Researcher: How does a binder cover exposed leucine and phenylalanine side chains while also satisfying the charged groups and backbone around them? That is the problem at this site on an antibiotic biosynthesis monooxygenase from an unclassified Variovorax.

The target is: MTKRNTEKILRTYGFWILSSLRDECREFLEATTLKELIGSPGNLRSVALFRDQEDGTVEVVIMALWDSMDSVKAFLGKQDLRKPRIDPTIDAKLFDREPYVRQYSLSDPDALALIPPSWR

The starting minibinder, 89 residues long, is: SDEAVEEFADLMVDLAENGVPPEEAKRRLSEKFNKIAEGYNFKQAVDFSLAVVNKFRAYVEEVGTENAEIVFEQLKKVVREYMKRQEEQ

This is the structural model for those sequences.
Amino acid sequence: MTKRNTEKILRTYGFWILSSLRDECREFLEATTLKELIGSPGNLRSVALFRDQEDGTVEVVIMALWDSMDSVKAFLGKQDLRKPRIDPTIDAKLFDREPYVRQYSLSDPDALALIPPSWR
Amino acid sequence: SDEAVEEFADLMVDLAENGVPPEEAKRRLSEKFNKIAEGYNFKQAVDFSLAVVNKFRAYVEEVGTENAEIVFEQLKKVVREYMKRQEEQ
């Protein structure tokens, strides 16, 4: 069986910040992390998700969709595939974080084509 | 200040090394946190909170013990409760 090198890969990394840092975090991610991801060869989409929590924190999830595992490896180079690539500036402002990146292979790589463009 | 962060970190390491139970760890951390943060404005409280959290996270990652994880969970509760009170004022 050949490797699924055309299989799309979704990578997610979650962390938490104090609520007062929400706008600063969003601006930083948009200007640096998301720009780098979106500009990388094979990155199909990247977004930061924010969920306000009742405990004074905001959960942030960075989602990056890649066209192949080859593109992921090219982006990370020699870095451990399981560990997030975190700018030290943002790392110092995290209240909590997941220890590892979560990685998923899409079961149907064409399923995303069914999502209306206005929802994407 | 760096001195206050180090003083608090020393307490956290001590609690972890002695296996202090969660409830007592939280009590001692809360007492020390409130004492150090007395008179802090909001920005100072945020900066101090992040400094102690990051310093202890590095310790937990280095030693990897269950006791260190327990103390870290109590620290996060103490910080959340403190910052919520500051926002309500």
């Amino acid at each position: 069986m050949t490797k699924r090198n055309t299989e799309k890969i979704l990578r997610t990394y979650g962390f938490w910040i104090l609520s007062s840092l929400r706008d600063e975090c969003r601006e930083f991610l948009e200007a640096t992390t998301l720009k780098e991801l979106i500009g990388s060869p094979g990155n199909l989409r990247s977004v930061a998700l924010f969920r306000d929590q009742e405990d004074g924190t905001v959960e942030v999830v960075i989602m990056a969709l890649w066209d192949s595992m080859d593109s992921v490896k090219a982006f990370l180079g020699k870095q451990d595939l399981r560990k997030p690539r975190i700018d030290p500036t943002i790392d110092a402002k995290l209240f909590d974080r997941e220890p590892y990146v979560r990685q998923y292979s899409l079961s149907d790589p064409d399923a995303l084509a069914l999502i209306p463009p206005s929802w994407r | 200040s760096d001195e206050a962060v180090e003083e608090f970190a020393d307490l956290m390491v001590d609690l972890a090394e002695n296996g202090v139970p969660p409830e007592e760890a939280k009590r001692r951390l809360s007492e020390k946190f409130n004492k150090i943060a007395e008179g802090y404005n909001f920005k100072q409280a945020v900066d101090f909170s992040l400094a102690v959290v990051n310093k202890f996270r590095a310790y937990v990652e280095e030693v990897g013990t269950e006791n260190a994880e327990i103390v870290f969970e109590q620290l996060k509760k103490v910080v959340r409760e403190y910052m919520k009170r500051q926002e309500e004022q």

Modeller: Binder helices 3 and 4 lie against the target's L18 and F95, with the target's D55, K93, D96 and R97 nearby. Every structure and binding effect here is predicted rather than measured. Each variant is compared with its parent, the best design so far.

Researcher: Take R57E. Binder R57, on helix 3, hydrogen-bonds to the backbone of target F95 but sits near another positive charge, target R97.

Modeller: Computed binding goes down, and the variant has no reliable placement on the target. The backbone hydrogen bond may be worth more than relief from charge repulsion. R57 stays.

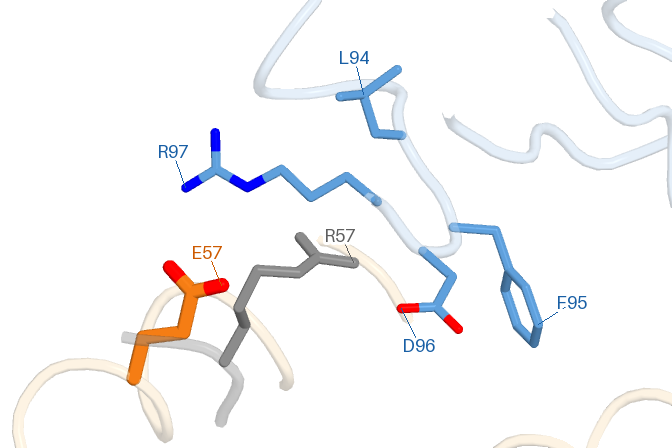
R57E is overlaid on the parent's pose near target F95 and R97, with the old side chain gray, the new one orange and target residues blue. Each close-up shows one of several predicted models, with close polar atoms joined by dashes; some don't hold up in repeat predictions, and the text doesn't count them.

Researcher: What about R80E? This helix 4 arginine rests against target D55 and F95, forming a salt bridge with D55.

Modeller: It is disfavored by the calculation, and its docking is uncertain. Glutamate probably turns attraction to D55 into repulsion.

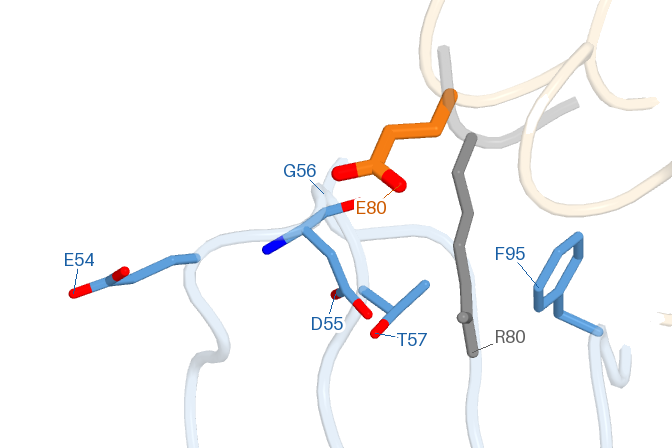
R80E is laid onto the parent's pose beside target D55, T57 and F95.

Researcher: Binder K76, also on helix 4, lies against target F95 and D96 and pairs with the charge of D96. What does K76Y do?

Modeller: Computed binding drops, with no dependable pose. A ring could in principle suit F95, but tyrosine lacks the positive charge that D96 likely calls for.

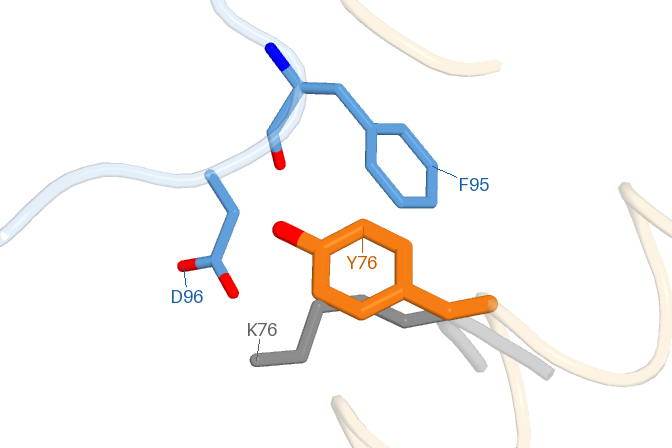
K76Y appears on the parent's pose with target F95 and D96.

Researcher: And K76A, trimming that same lysine to a methyl group?

Modeller: The calculation disfavors it and leaves the binding geometry unresolved. Alanine presumably gives up both the salt bridge and the contact between lysine's carbon chain and F95.

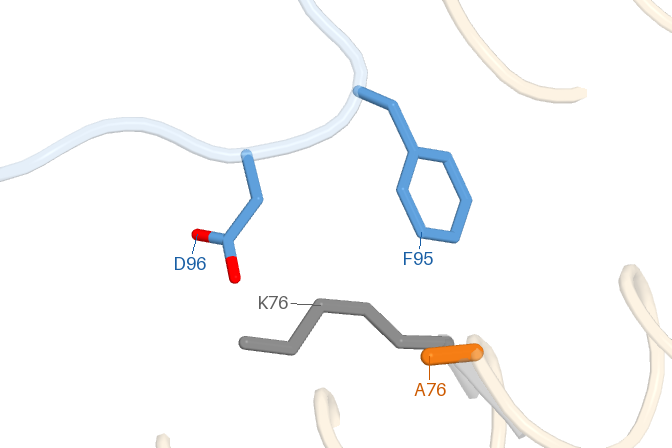
K76A is superimposed on the parent's pose near target F95 and D96.

Researcher: A4L is on helix 1, where the alanine makes no consistent contact with the target.

Modeller: Computed binding goes up, so A4L is carried forward. Leucine makes no consistent contact either, and the salt bridge from binder E61 to target R97 disappears. The contacts don't explain the gain.

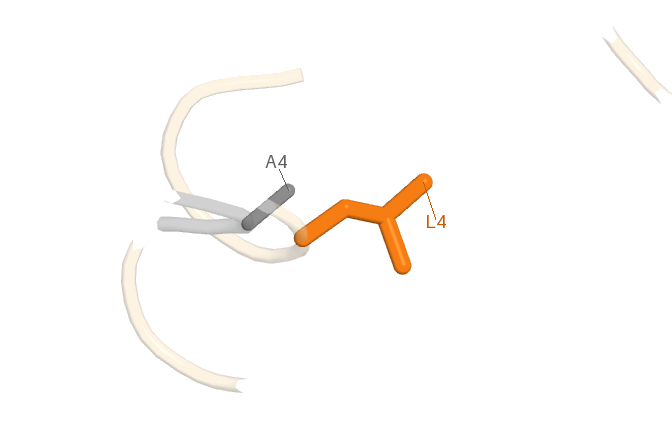
A4L is shown with no target residue close enough to draw.

Researcher: Does E3K matter? That neighboring glutamate also lacks a lasting target contact.

Modeller: Computed binding is essentially unchanged. Lysine finds no regular partner either, which may be why reversing the charge matters so little. The parent keeps E3.

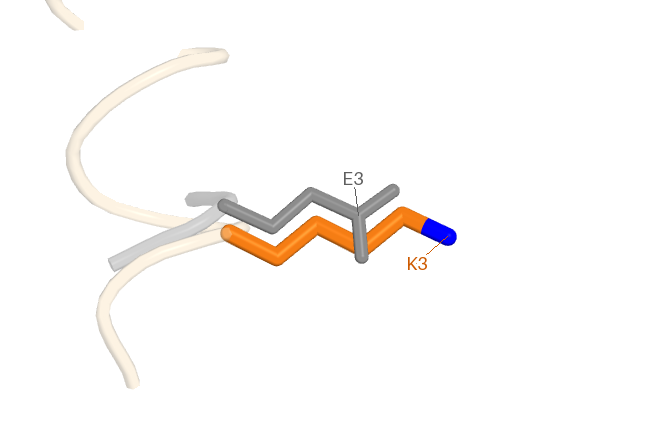
E3K is shown with no target residue nearby.

Researcher: E31I replaces a helix 2 glutamate that has no regular partner on the target.

Modeller: The calculation has no real preference, and E31 stays. Isoleucine also remains off the interface, so it likely has no target surface to bury.

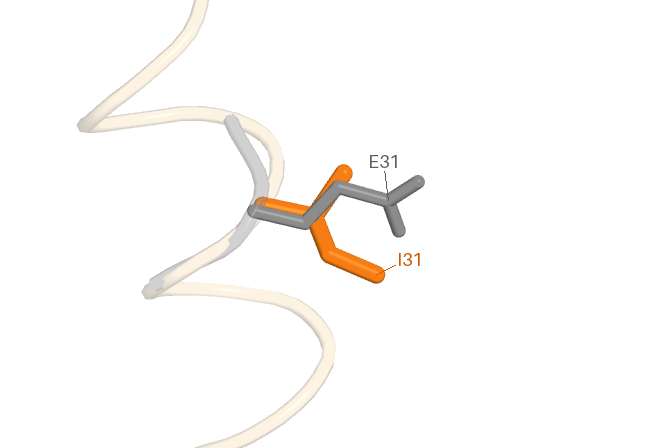
E31I is pictured without target residues, none being close.

Researcher: How does K76W fare, putting tryptophan where lysine meets target F95 and D96?

Modeller: Computed binding falls sharply, and no trustworthy pose emerges. The charge is gone, and the bulky ring may also be hard to accommodate.

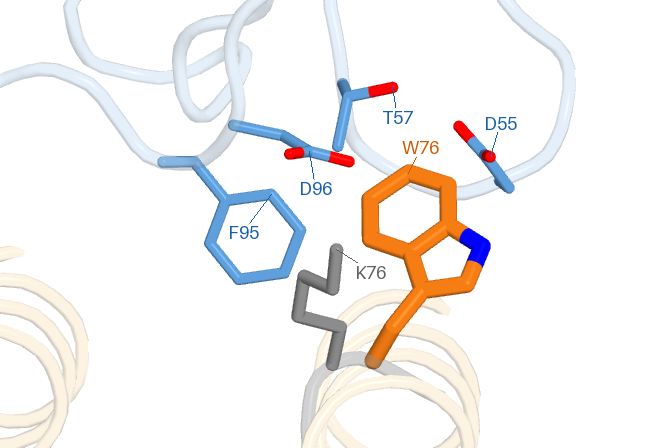
K76W is overlaid on the parent's pose among target D55, T57, F95 and D96.

Researcher: And K76E, reversing the charge that pairs with target D96?

Modeller: It is strongly disfavored by the calculation, again without a settled pose. Glutamate would likely repel D96. Aromatic, small and acidic replacements all lose, which suggests that the lysine's charge and reach matter.

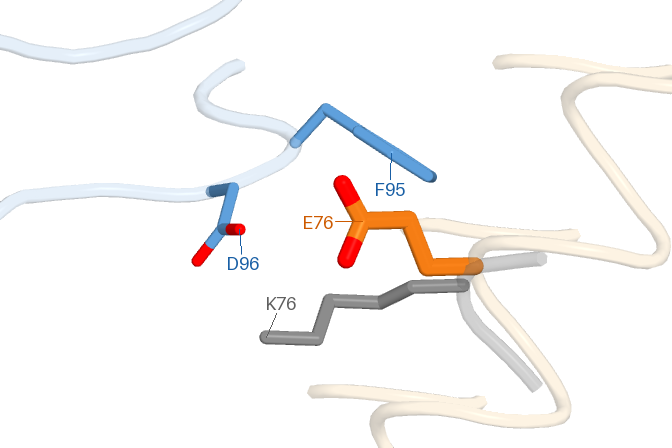
K76E is placed on the parent's pose beside target F95 and D96.

Researcher: In the current parent, E87 on helix 4 hydrogen-bonds to target S19. What happens with E87N?

Modeller: Computed binding stays about level, so E87 is retained. Asparagine only grazes target G56, while binder R57 gains a hydrogen bond to the backbone of target L94. Either the S19 bond contributes little or the new bond offsets its loss.

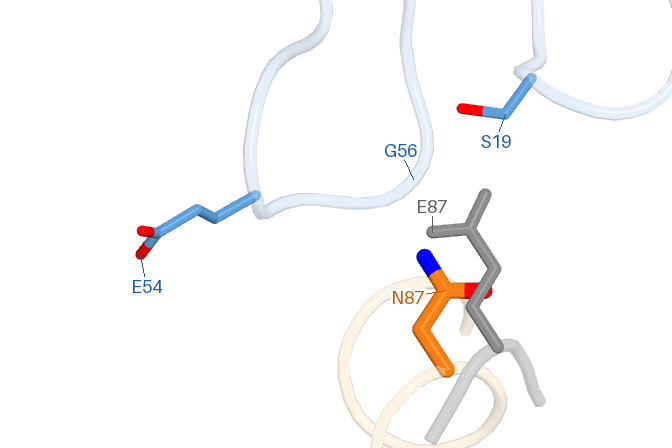
E87N is shown with target S19, E54 and G56.

Researcher: L50Q alters a helix 3 leucine that nestles against target L18 and K93.

Modeller: Computed binding goes down. Glutamine merely brushes target L21, A92 and K93. Binder R57 gains the bond to the L94 backbone and binder E61 regains its bridge to R97, but these apparently cannot make up for the lost nonpolar packing.

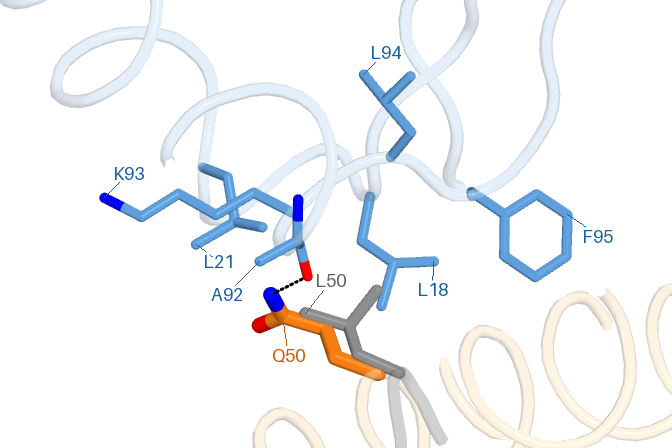
L50Q is shown among target L18, L21, A92 and K93.

Researcher: What if that leucine against L18 and K93 becomes a smaller nonpolar residue, with L50A?

Modeller: This variant is disfavored by the calculation and cannot be placed with confidence. Taken with glutamine, it suggests that the position needs both size and nonpolar character. L50 stays.

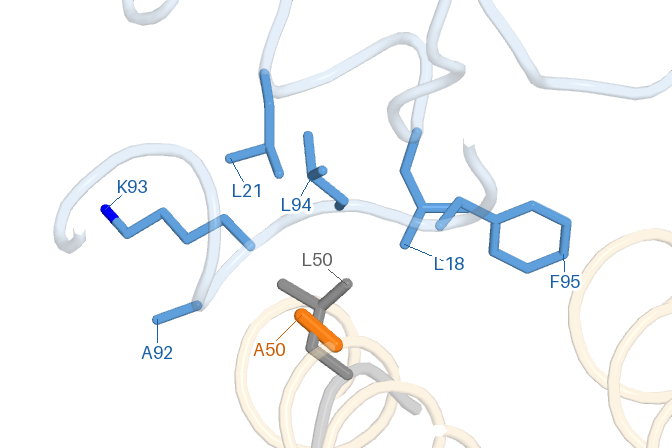
L50A is shown near target L18, K93 and F95.

Researcher: S49T adds a methyl group to a helix 3 serine that only skims target L18.

Modeller: The calculation favors it, and S49T joins A4L in the parent. Threonine sits against L18, binder R57 gains the hydrogen bond to the target's L94 backbone, and binder E61 again pairs with target R97. The methyl probably fills space beside the leucine, though the polar contacts may contribute too.

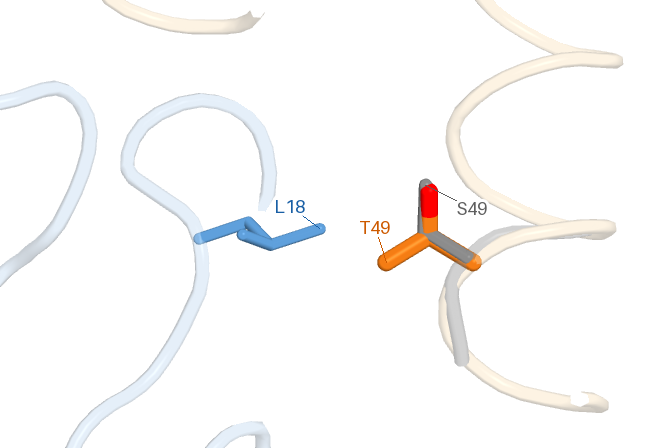
S49T is shown beside target L18.

Researcher: Binder R80 now contacts target D55, T57 and F95, with a salt bridge to D55 and a hydrogen bond to T57. What about R80N?

Modeller: There is a large drop in computed binding, and the docking becomes uncertain. Asparagine is neutral and probably too short to span those partners.

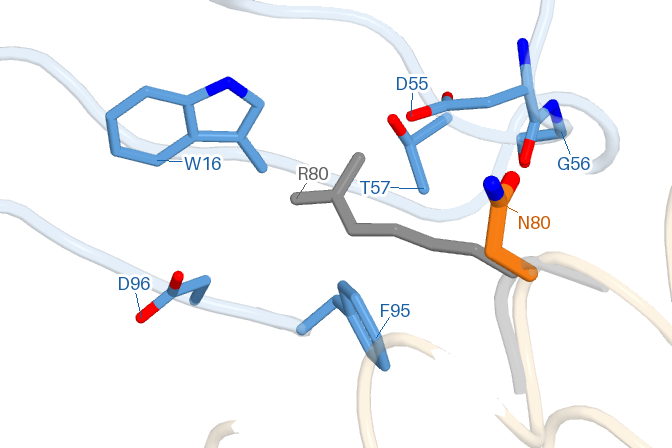
R80N is laid onto the parent's pose near target D55, T57 and F95.

Researcher: F42N changes a helix 3 phenylalanine whose ring leans on target S20.

Modeller: Computed binding rises, and F42N is carried forward. Asparagine hydrogen-bonds to S20, and binder V46 gains contact with target L21. A small polar amide plausibly suits serine better than a ring does, and may let the helix settle closer.

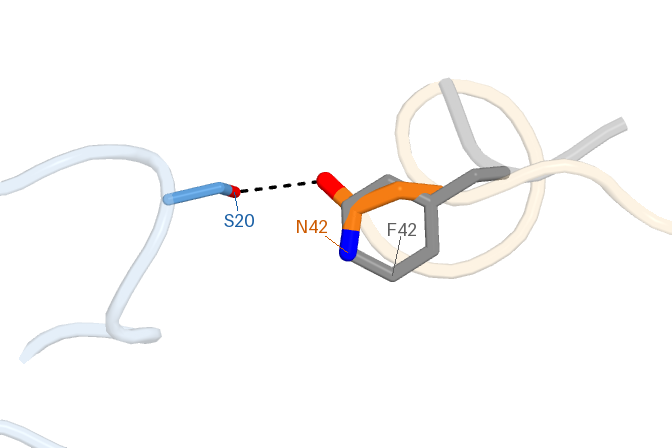
F42N is shown next to target S20.

Researcher: And R80Q, putting a longer amide than asparagine where arginine meets target D55, T57 and F95?

Modeller: Computed binding goes down steeply, with no credible pose. Glutamate, asparagine and glutamine all lack arginine's positive charge and full reach, so either feature, or both, could account for the losses. R80 stays.

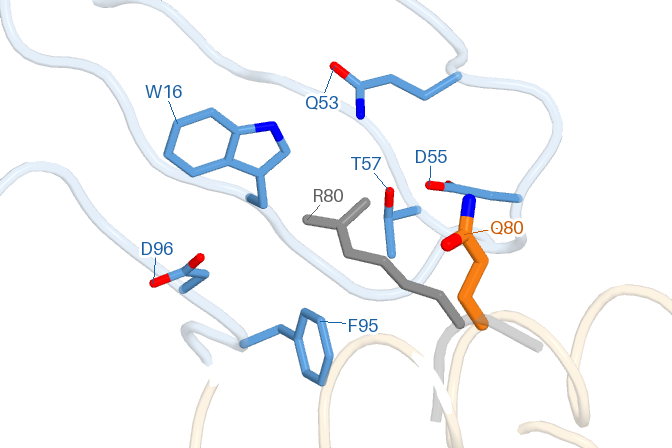
R80Q is overlaid on the parent's pose near target D55, T57 and F95.

Researcher: Which design comes out best overall?

Modeller: A4L/F42N/S49T is strongly favored over the start by the calculation, and its interface is predicted with confidence.

Its sequence is: SDELVEEFADLMVDLAENGVPPEEAKRRLSEKFNKIAEGYNNKQAVDFTLAVVNKFRAYVEEVGTENAEIVFEQLKKVVREYMKRQEEQ

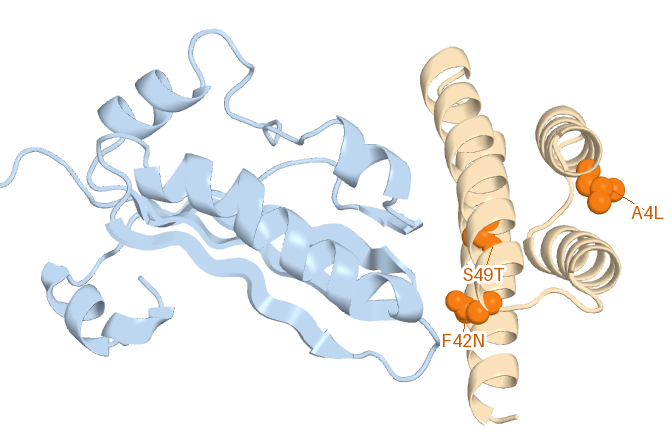
The whole final complex shows the target in pale blue, the binder in pale orange and the A4L/F42N/S49T side chains as orange spheres.

Researcher: So what does this target want from a binder?

Modeller: The predictions favor a well-filled, largely nonpolar center. Binder V46, T49 and M83 cover target L18, while binder T49, V53 and V79 meet target F95, and binder L50 lies against target K93. They also favor leucine at binder position 4, for no reason evident in the contacts.

Around that center they favor matched polar partners, especially the long, positive K76 and R80 of the binder opposite target D96 and D55. Binder N42 offers a small amide to target S20, and binder R57 bonds to the backbone of target L94 and F95. Binder N54 bonds to the target's A92 backbone and binder E61 pairs with target R97, though no variant changes either one.

The changes to avoid, on these predictions, are removing the positive side chain at binder position 76 or 80, shrinking L50 or making it polar, and reversing the charge of R57 merely because a like charge is nearby.